Target, adenylate kinase from unclassified Lentisphaerota: MAIYVLLGPPGGGKGTLAKLLRERFGYLHISTGDILREEVRRETPLGRQVRDCMGRGALVPDELVGAVVAARLAEDEIRRRGCFLDGFPRTLVQARLFERLLAEAGLALDRVILMATDDVDRLIKRLTGRRVCGQCRAVCNLVYSPPRQPGRCDHCGGPLEQRGDDTEPTARERLRVYAEQTEPLVRFYEERGLLLRLDAAREGLELLSEVSLALGLS

Starting minibinder, 91 residues: MTLKEELDYLVNNPPDPEDAPKAQLRIAKLLALLGMTEDEAEDYAEKMYKALLKDPKIKEKFTDEQIQSFKNQAPDMFEVFQADPELMKYF

A model of the two together, with the target as the first chain:
């Protein structure tokens, strides 16, 4: 059984990677939101606590989120199929908590996958290529999922707009901030020999090939 | 006010501290209703985080760690509502 954690900036290809790994290798892609939703739906004791917090508009404590994640990862389906976990941990504090909770459950991470790149300009091109329909809010990307007609939404024909925060200077700053905020988390897992870097600028077959080689999958 | 205008307002205008968790939950609902992607939801969470860090009233009531928790939970709540709209009835 393999448990992987996905790390990477917004727009850094985590969703694409998770989709490829699910389709090619049968791993479950599990987000923190999926786990929280399932616990609430099943009305477990932990799920009731989460529901009560959310229903009152209160913050869900990190300890409760961590306990819900660890309980899900201990289930037989996850043990049989393996998974990629997305959305937790996001901070060093959460990572230390997660390590403790996994150990208490008799589990351990196999790898922490960081979507990163030395080719920042390619990643910026992907981030700055996002467009959103002003009428129906459908999303496309001028590079990776371009509209059939320039400037027009494939869904409703409305005008495509770039969000103000998707400009190149803003996108560069977001990547810089992400790297600074995640450095302690990355160092924590690197020191444990768990960190695996994948090139966020790669896509499709190149990304699939890189991840398959790095994880020893076929 | 459209859903998009409400989203932009909430993200750029920190609420009174007592309402910060409710505002986070409302942002997550709006992102789901607007059909945003996971990456877009994380971008909006980052904007909210920056706005909260700049607001003296928020900083007086919450530690930086608590403010980061608001940021971290917004994408999770977005995914809950996106995957199962019926759960919105609880919130």
């Amino acid at each position: 059984m393999a448990i992987y954690v996905l790390l990477g900036p917004p727009g850094g290809g985590k969703g694409t990677l998770a989709k490829l790994l699910r389709e090619r290798f049968g791993y479950l892609h599990i987000s923190t939101g999926d786990i929280l939703r399932e616990e609430v739906r099943r009305e477990t004791p932990l799920g009731r606590q989460v529901r009560d917090c959310m229903g009152r508009g209160a913050l869900v404590p990190d300890e409760l989120v961590g306990a819900v994640v660890a309980a899900r990862l201990a289930e037989d389906e996850i043990r049989r199929r393996g998974c990629f976990l997305d959305g937790f941990p996001r901070t060093l504090v959460q990572a230390r908590l997660f390590e403790r909770l996994l150990a208490e459950a008799g589990l351990a991470l196999d790898r922490v996958i960081l979507m990163a790149t030395d080719d920042v300009d390619r990643l910026i091109k992907r981030l700055t290529g996002r467009r959103v329909c002003g009428q129906c809010r459908a999303v496309c990307n001028l590079v990776y999922s371009p509209p059939r007609q320039p400037g027009r939404c494939d869904h409703c024909g409305g005008p495509l707009e770039q969000r103000g925060d998707d400009t190149e200077p803003t996108a560069r700053e977001r990547l810089r901030v992400y790297a600074e905020q995640t450095e302690p988390l990355v160092r924590f897992y690197e020191e444990r020999g768990l960190l695996l870097r994948l090139d966020a600028a790669r896509e499709g077959l190149e990304l699939l090939s890189e991840v398959s080689l790095a994880l020893g999958l076929s | 006010m459209t859903l998009k205008e409400e989203l932009d307002y909430l993200v750029n205008n920190p609420p009174d501290p007592e309402d910060a968790p409710k505002a986070q939950l409302r942002i997550a609902k709006l992102l789901a209703l607007l059909g945003m992607t996971e990456d877009e939801a994380e971008d909006y969470a980052e904007k909210m985080y920056k706005a909260l860090l700049k607001d003296p009233k928020i900083k007086e009531k919450f530690t930086d760690e608590q403010i980061q928790s608001f940021k971290n939970q917004a994408p999770d709540m977005f995914e809950v509502f996106q995957a199962d709209p019926e759960l919105m009835k609880y919130f």

All structures and binding changes described here were computed from modelled interfaces, not measured.

## Candidate 1

The swap p.Gln24Met greatly increased predicted affinity and became the template. In the binder's second helix, glutamine had grazed target Leu59, while methionine lightly touched both Leu59 and Met54. Binder Phe91 gained contacts with target Val40 and Arg51, though binder Lys22 lost a backbone hydrogen bond to target Gly57. A nonpolar side chain probably suited this hydrophobic patch, but such light contacts hardly explained the size of the gain.

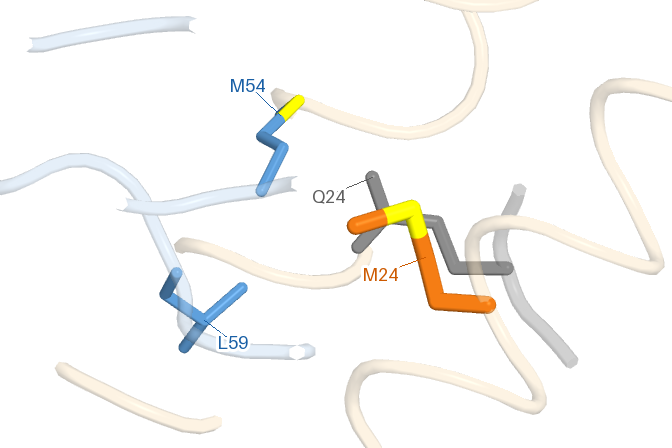
The p.Gln24Met swap near target Met54 and Leu59, with the old side chain gray, the new one orange and target residues blue. Each close-up shows one of several predicted models, with close polar atoms joined by dashes; only those that persist from model to model count as bonds in the text.

## Candidate 2

With p.Glu79Tyr, predicted affinity decreased, and the template stayed. This glutamate in the binder's fifth helix had hydrogen-bonded to target Ser31, despite lying near negatively charged Asp34. Tyrosine kept the contact with target Gly33 and bonded to Asp34 instead. Losing the Ser31 bond, along with a salt bridge from binder Glu42 to target Arg90, may have outweighed the relief of charge repulsion.

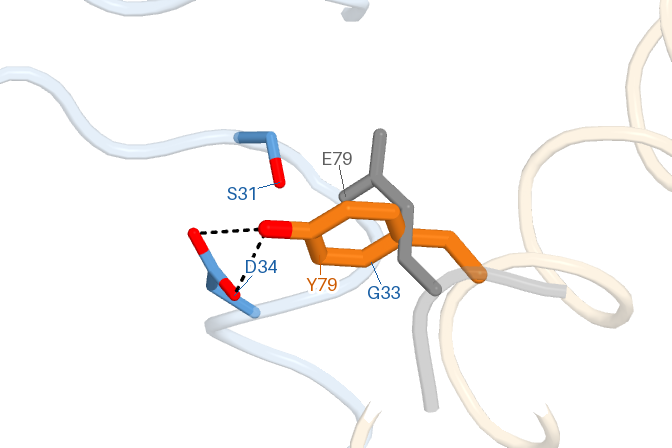
The p.Glu79Tyr swap beside target Ser31, Gly33 and Asp34.

## Candidate 3

Predicted affinity increased with p.Glu46Gln/p.Asp76Tyr/p.Glu79Tyr, which became the template. The binder shifted its pose. Tyr76 gave up aspartate's salt bridge to target Arg90, but rested against Thr32, Leu36, Val60 and Val65 and hydrogen-bonded to Gln94. Binder Tyr79 now lay against target Thr32, Gly33 and Leu36, while Gln46, in the third helix, made only light contacts. The rings plausibly covered nonpolar surface better than the acids had. Since Tyr79 alone had been unfavorable, its effect seemed to depend on context.

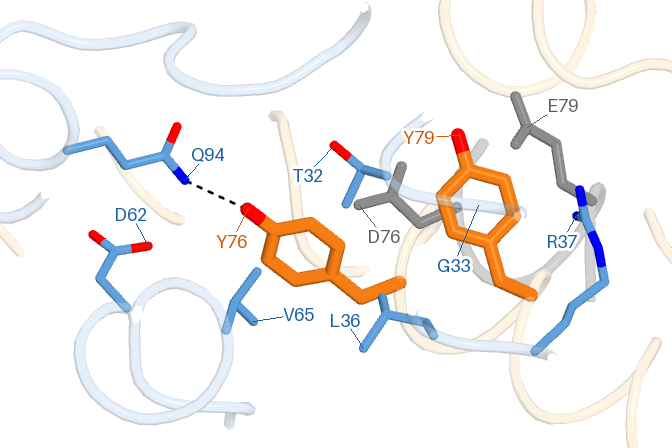
The p.Asp76Tyr/p.Glu79Tyr swaps among target Thr32, Gly33, Leu36, Arg37, Val65 and Gln94.

## Candidate 4

For p.Gln46Tyr/p.Val80Arg/p.Ala83Lys, predicted affinity decreased sharply, and the binder could not be placed reliably. In the template, Val80 had sat against target Val40 and Met54, Ala83 against Arg37 and Val40, and Gln46 loosely by Val177. Long, positive side chains may have crowded a partly hydrophobic surface flanked by arginines, although the tyrosine could also have contributed.

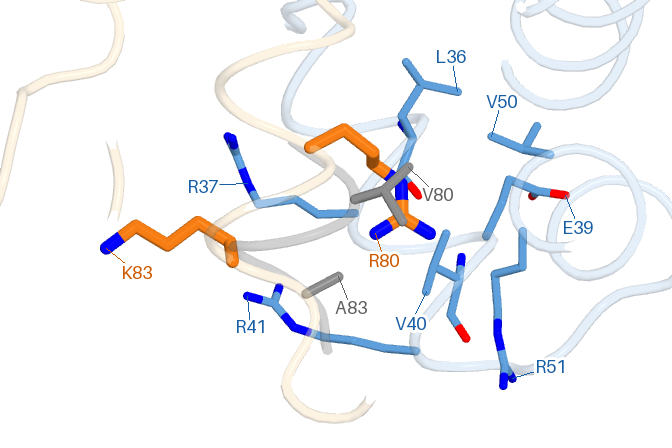
The p.Val80Arg/p.Ala83Lys swaps, laid onto the template's pose, near target Arg37, Val40, Arg41 and Arg51.

## Candidate 5

A large decrease in predicted affinity followed p.Met77Ile. Both residues touched target Met54 from the fifth helix, but with isoleucine, binder Tyr76 lost contact with target Val60 and Tyr79 with Leu36. Branching close to the backbone may have disturbed how this helix settled against the target, so hydrophobicity alone seemed insufficient.

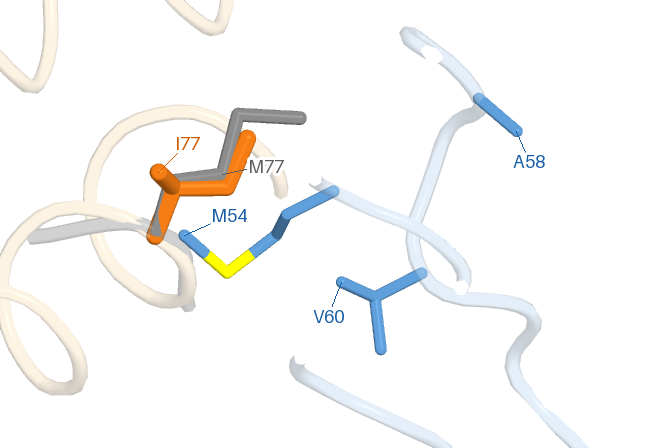
The p.Met77Ile swap beside target Met54, Ala58 and Val60.

## Candidate 6

The combination p.Gln68Ser/p.Asn72Ser/p.Tyr76Pro decreased predicted affinity steeply and left the pose uncertain. Binder Gln68 had leaned on target Thr91, and Asn72 had brushed Arg90, Thr91 and Gln94. Proline removed Tyr76's broadly engaged ring and could have distorted the fifth helix. That made it a likely cause, though its effect was not separated from the serines'.

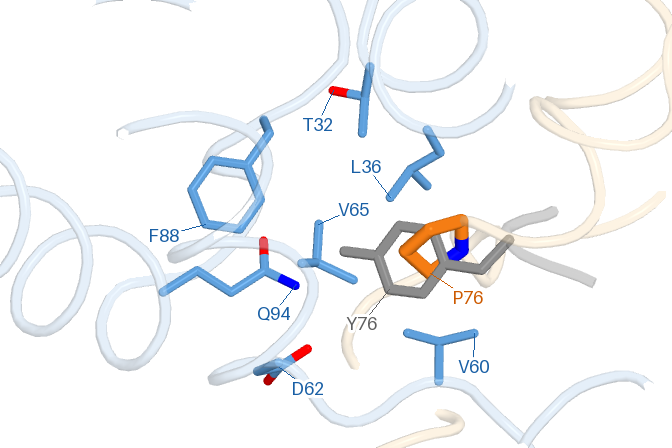
The p.Tyr76Pro swap among target Thr32, Leu36, Val60, Val65 and Gln94.

## Candidate 7

Predicted affinity decreased substantially with p.Glu38Met/p.Lys50Met/p.Phe91Tyr. In the third helix, Glu38 had formed a hydrogen bond to target Ser31 and a salt bridge to Arg37, whereas methionine found no lasting partner. Binder Met50 extended lysine's contact with target Val177 to Glu173 and Arg174. At the binder's C terminus, Tyr91 traded phenylalanine's packing against target Met54 and Gly55 for a bond to the Met54 backbone. Losing the acid at 38 was one plausible cost.

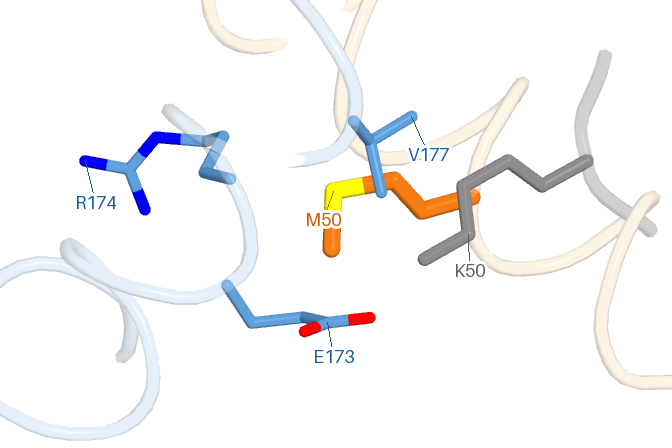
The p.Lys50Met swap beside target Glu173, Arg174 and Val177.

## Candidate 8

With p.Glu38Ser/p.Gln68Tyr/p.Gln73Ile, predicted affinity decreased heavily, and no dependable complex emerged. Binder Gln73 had lain against target Leu59 and Val60 and hydrogen-bonded to the Val60 backbone, which isoleucine's side chain cannot do. Serine again removed the charge facing target Arg37, and tyrosine added bulk near Thr91. Any of these could have mattered.

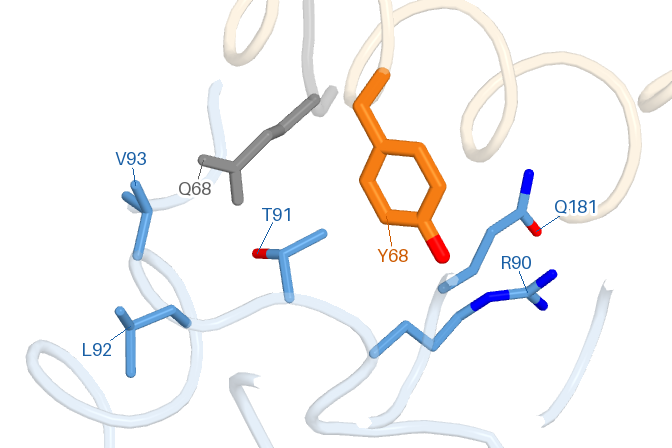
The p.Gln68Tyr swap near target Arg90, Thr91, Val93 and Gln181.

## Candidate 9

The swaps p.Lys50His/p.Gln68His/p.Gln82Tyr brought a large decrease in predicted affinity, with no trustworthy pose. The original side chains had met target Val177, Thr91 and Arg37, respectively, with binder Gln82 also hydrogen-bonding to that arginine. Rigid rings may have fitted these sites less well than flexible chains, but there were no reliable new contacts to test this.

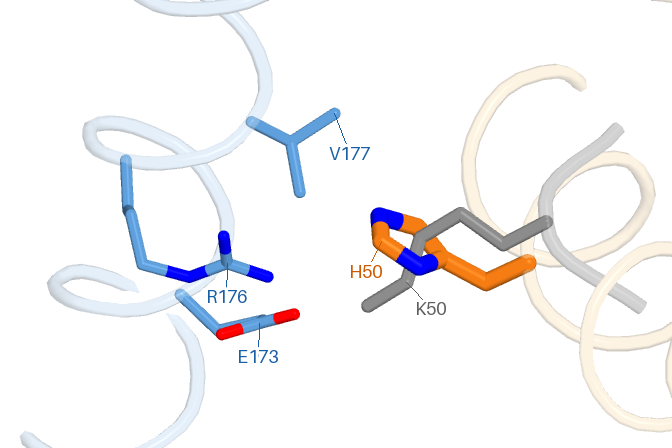
The p.Lys50His swap near target Glu173, Arg176 and Val177.

## Candidate 10

Predicted affinity decreased markedly for p.Asp43Gln/p.Gln73Met/p.Asp84Ser, and the binder's placement was unresolved. From the third helix, Asp43 had formed salt bridges with target Arg163 and Arg174, which neutral glutamine could not reproduce. Methionine at 73 lacked the amide that had bonded to the target's Val60 backbone. Binder Asp84, in a loop, had only skimmed target Val40, so the other swaps seemed likelier causes.

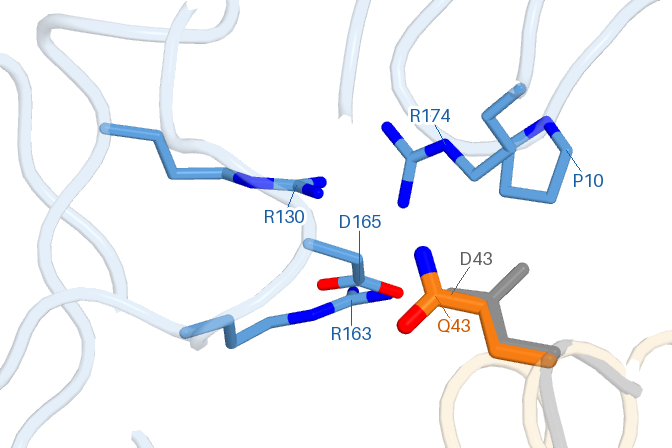
The p.Asp43Gln swap, laid onto the template's pose, near target Arg130, Arg163, Asp165 and Arg174.

## Candidate 11

On its own, p.Pro75Leu strongly decreased predicted affinity. This fifth-helix proline had made no consistent target contact, and leucine only grazed target Arg90. Elsewhere, binder Pro21, Asp39 and Glu65 lost contacts with target Leu59, Pro10 and Val93, respectively, while binder Asp84 gained a salt bridge to target Arg51. The local contacts did not explain the loss; proline may have shaped the helix in a useful way.

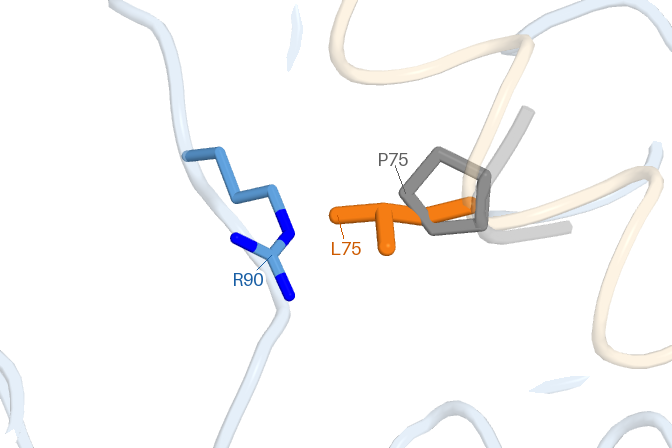
The p.Pro75Leu swap near target Arg90.

## Candidate 12

The set p.Glu38Asp/p.Lys50Val/p.Met77Phe increased predicted affinity and was carried forward as the template. Binder Asp38 kept the salt bridge to target Arg37 but lost the Ser31 bond. Val50 touched target Glu173 as well as Val177, and Phe77 reached Val60 as well as Met54. Binder Lys54 also gained a salt bridge to target Glu173, though Asp43 lost its bridge to Arg174. Fuller nonpolar packing with the acid at 38 preserved could explain the gain, but no swap was isolated.

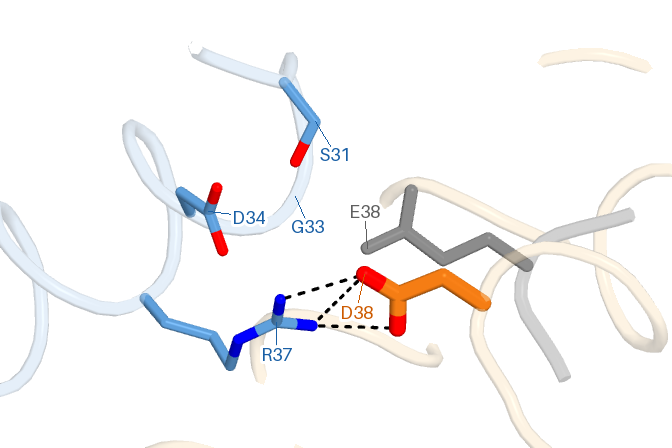
The p.Glu38Asp swap beside target Ser31, Gly33, Asp34 and Arg37.

## Candidate 13

A steep decrease in predicted affinity came with p.Met36Ile/p.Lys47Arg/p.Phe91Leu. Either residue at binder loop position 36 only brushed target Arg137. In the third helix, Arg47 kept lysine's salt bridge to target Asp165 but brought positive charge near Arg163. Leu91 lost phenylalanine's hold on target Met54 and Gly55. Repulsion may have contributed, as may the loss of the bridge between binder Lys54 and target Glu173.

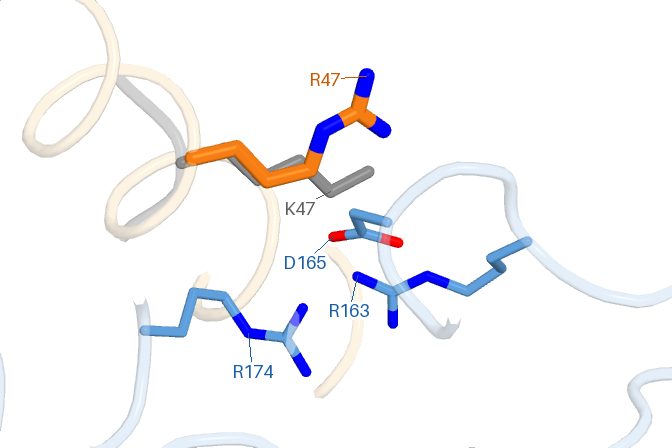
The p.Lys47Arg swap among target Arg163, Asp165 and Arg174.

## Candidate 14

Predicted affinity was essentially unchanged by p.Phe91Val, and the template was kept. Valine did not maintain the ring's contacts with target Met54 and Gly55, but binder Leu87 now touched Met54, perhaps compensating. The terminal ring therefore seemed dispensable, and its loss alone was an unlikely explanation for the preceding decrease.

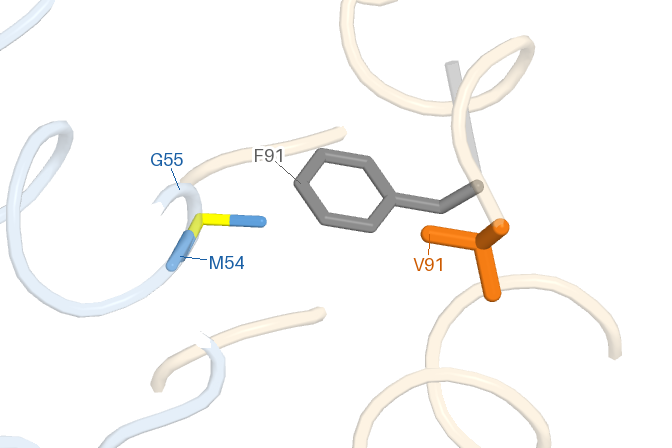
The p.Phe91Val swap near target Met54 and Gly55.

## Candidate 15

The swap p.Ser69Glu left predicted affinity about level and was not adopted. Serine, in the fifth helix, had no regular partner, whereas glutamate reached target Leu59. Binder Tyr76 regained target Val60, while Gln68 lost Gln181. These changes may have cancelled, and a carboxylate probably had little to offer a leucine.

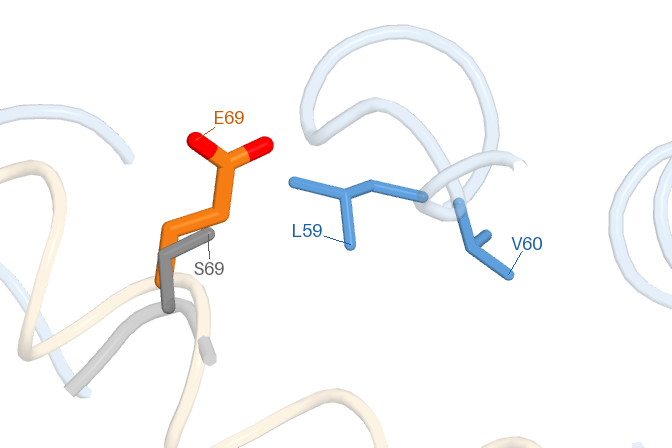
The p.Ser69Glu swap near target Leu59 and Val60.

## Candidate 16

With p.Lys54Leu, predicted affinity decreased greatly. From the binder's third helix, leucine still touched target Glu173 but could not form lysine's salt bridge. Binder Asp43 recovered its bridge to target Arg174, evidently without making up the loss. This single swap suggested that pairing with Glu173's charge mattered more than merely touching it.

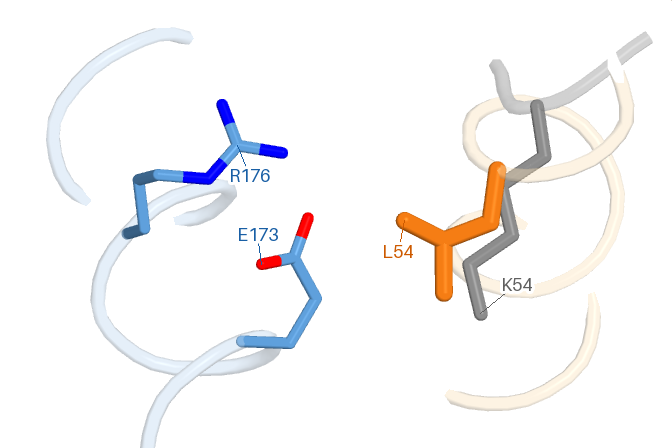
The p.Lys54Leu swap beside target Glu173 and Arg176.

## Candidate 17

Predicted affinity decreased sharply with p.Lys47Tyr/p.Gln73Val/p.Ala83Arg, and the model gave no credible pose. Tyrosine removed the charge paired with target Asp165, valine could not make glutamine's bond to the Val60 backbone, and arginine put a bulky cation where alanine had met Arg37 and Val40. Each was a plausible liability, but their shares were unknown.

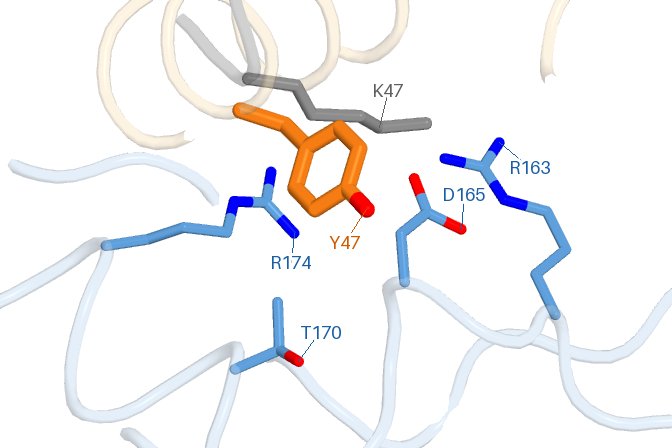
The p.Lys47Tyr swap near target Arg163, Asp165, Thr170 and Arg174.

## Candidate 18

For p.Phe77Met/p.Gln82Ile/p.Phe91Ile, the decrease in predicted affinity was large. Binder Met77 kept target Met54 but exchanged Val60 for Gly57. Ile82 lost glutamine's hydrogen bond and packing with target Arg37, and Ile91 made no persistent contact. The bridge from binder Lys54 to target Glu173 also disappeared. Since valine had been tolerated at 91, the swaps at 77 and 82 were the stronger suspects.

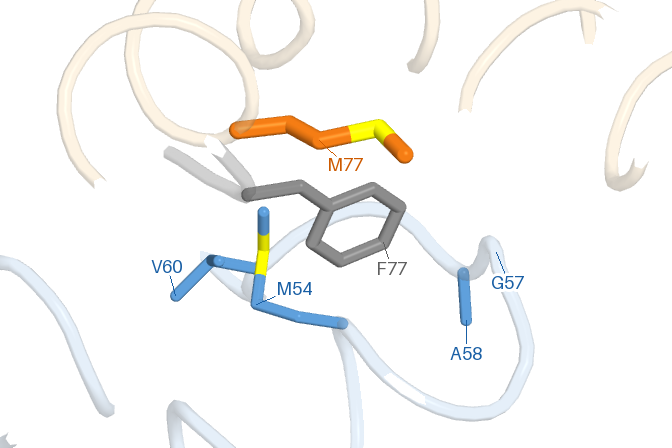
The p.Phe77Met swap beside target Met54, Gly57, Ala58 and Val60.

## The resulting design

Candidate 12 was the best overall, with a confidently modelled interface and much higher predicted affinity than the start. It carried p.Gln24Met/p.Glu38Asp/p.Glu46Gln/p.Lys50Val/p.Asp76Tyr/p.Met77Phe/p.Glu79Tyr.

Final sequence: MTLKEELDYLVNNPPDPEDAPKAMLRIAKLLALLGMTDDEAEDYAQKMYVALLKDPKIKEKFTDEQIQSFKNQAPYFFYVFQADPELMKYF

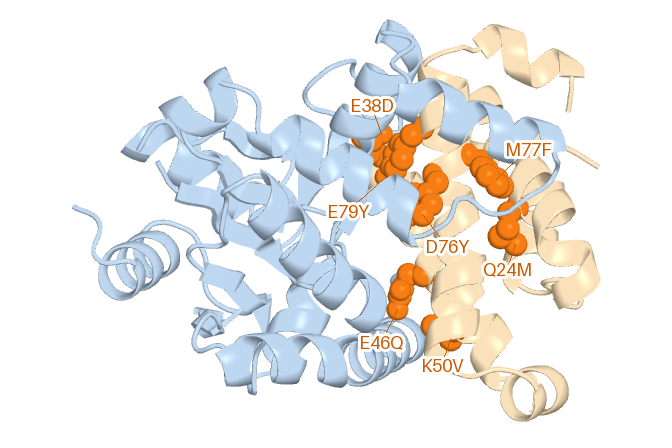
The whole final complex, with the target pale blue, the binder pale orange and side chains that differ from the start as orange spheres.

## What the predictions favored

Along the binder's fifth helix, the predictions favored aromatic residues at 76, 77 and 79, covering target Leu36, Met54, Val60 and Val65, with small nonpolar residues at 80 and 83 against Val40. Glutamines at 73 and 82 supplied hydrogen bonds to the target's Val60 backbone and Arg37. Most of this evidence came from combined swaps, and Tyr79 was favored only in combination. Methionine at binder position 24 was favored by itself, despite its slight contact.

Along the third helix, the favored pattern was complementary charge: acids at 38, 40, 42 and 43 facing target arginines, and lysines at 47 and 54 facing target Asp165 and Glu173. Lys54 had the most direct support. Between the lysines, binder Val50 met target Val177.

The single swaps to avoid, by these predictions, were Leu54, Leu75, Ile77 and unaccompanied Tyr79. Combinations that replaced Gln73, neutralized position 38 or 43, placed proline at 76, or put large cations at 80 or 83 also fared poorly. Binder positions 69 and 91 each tolerated a single swap with little predicted change.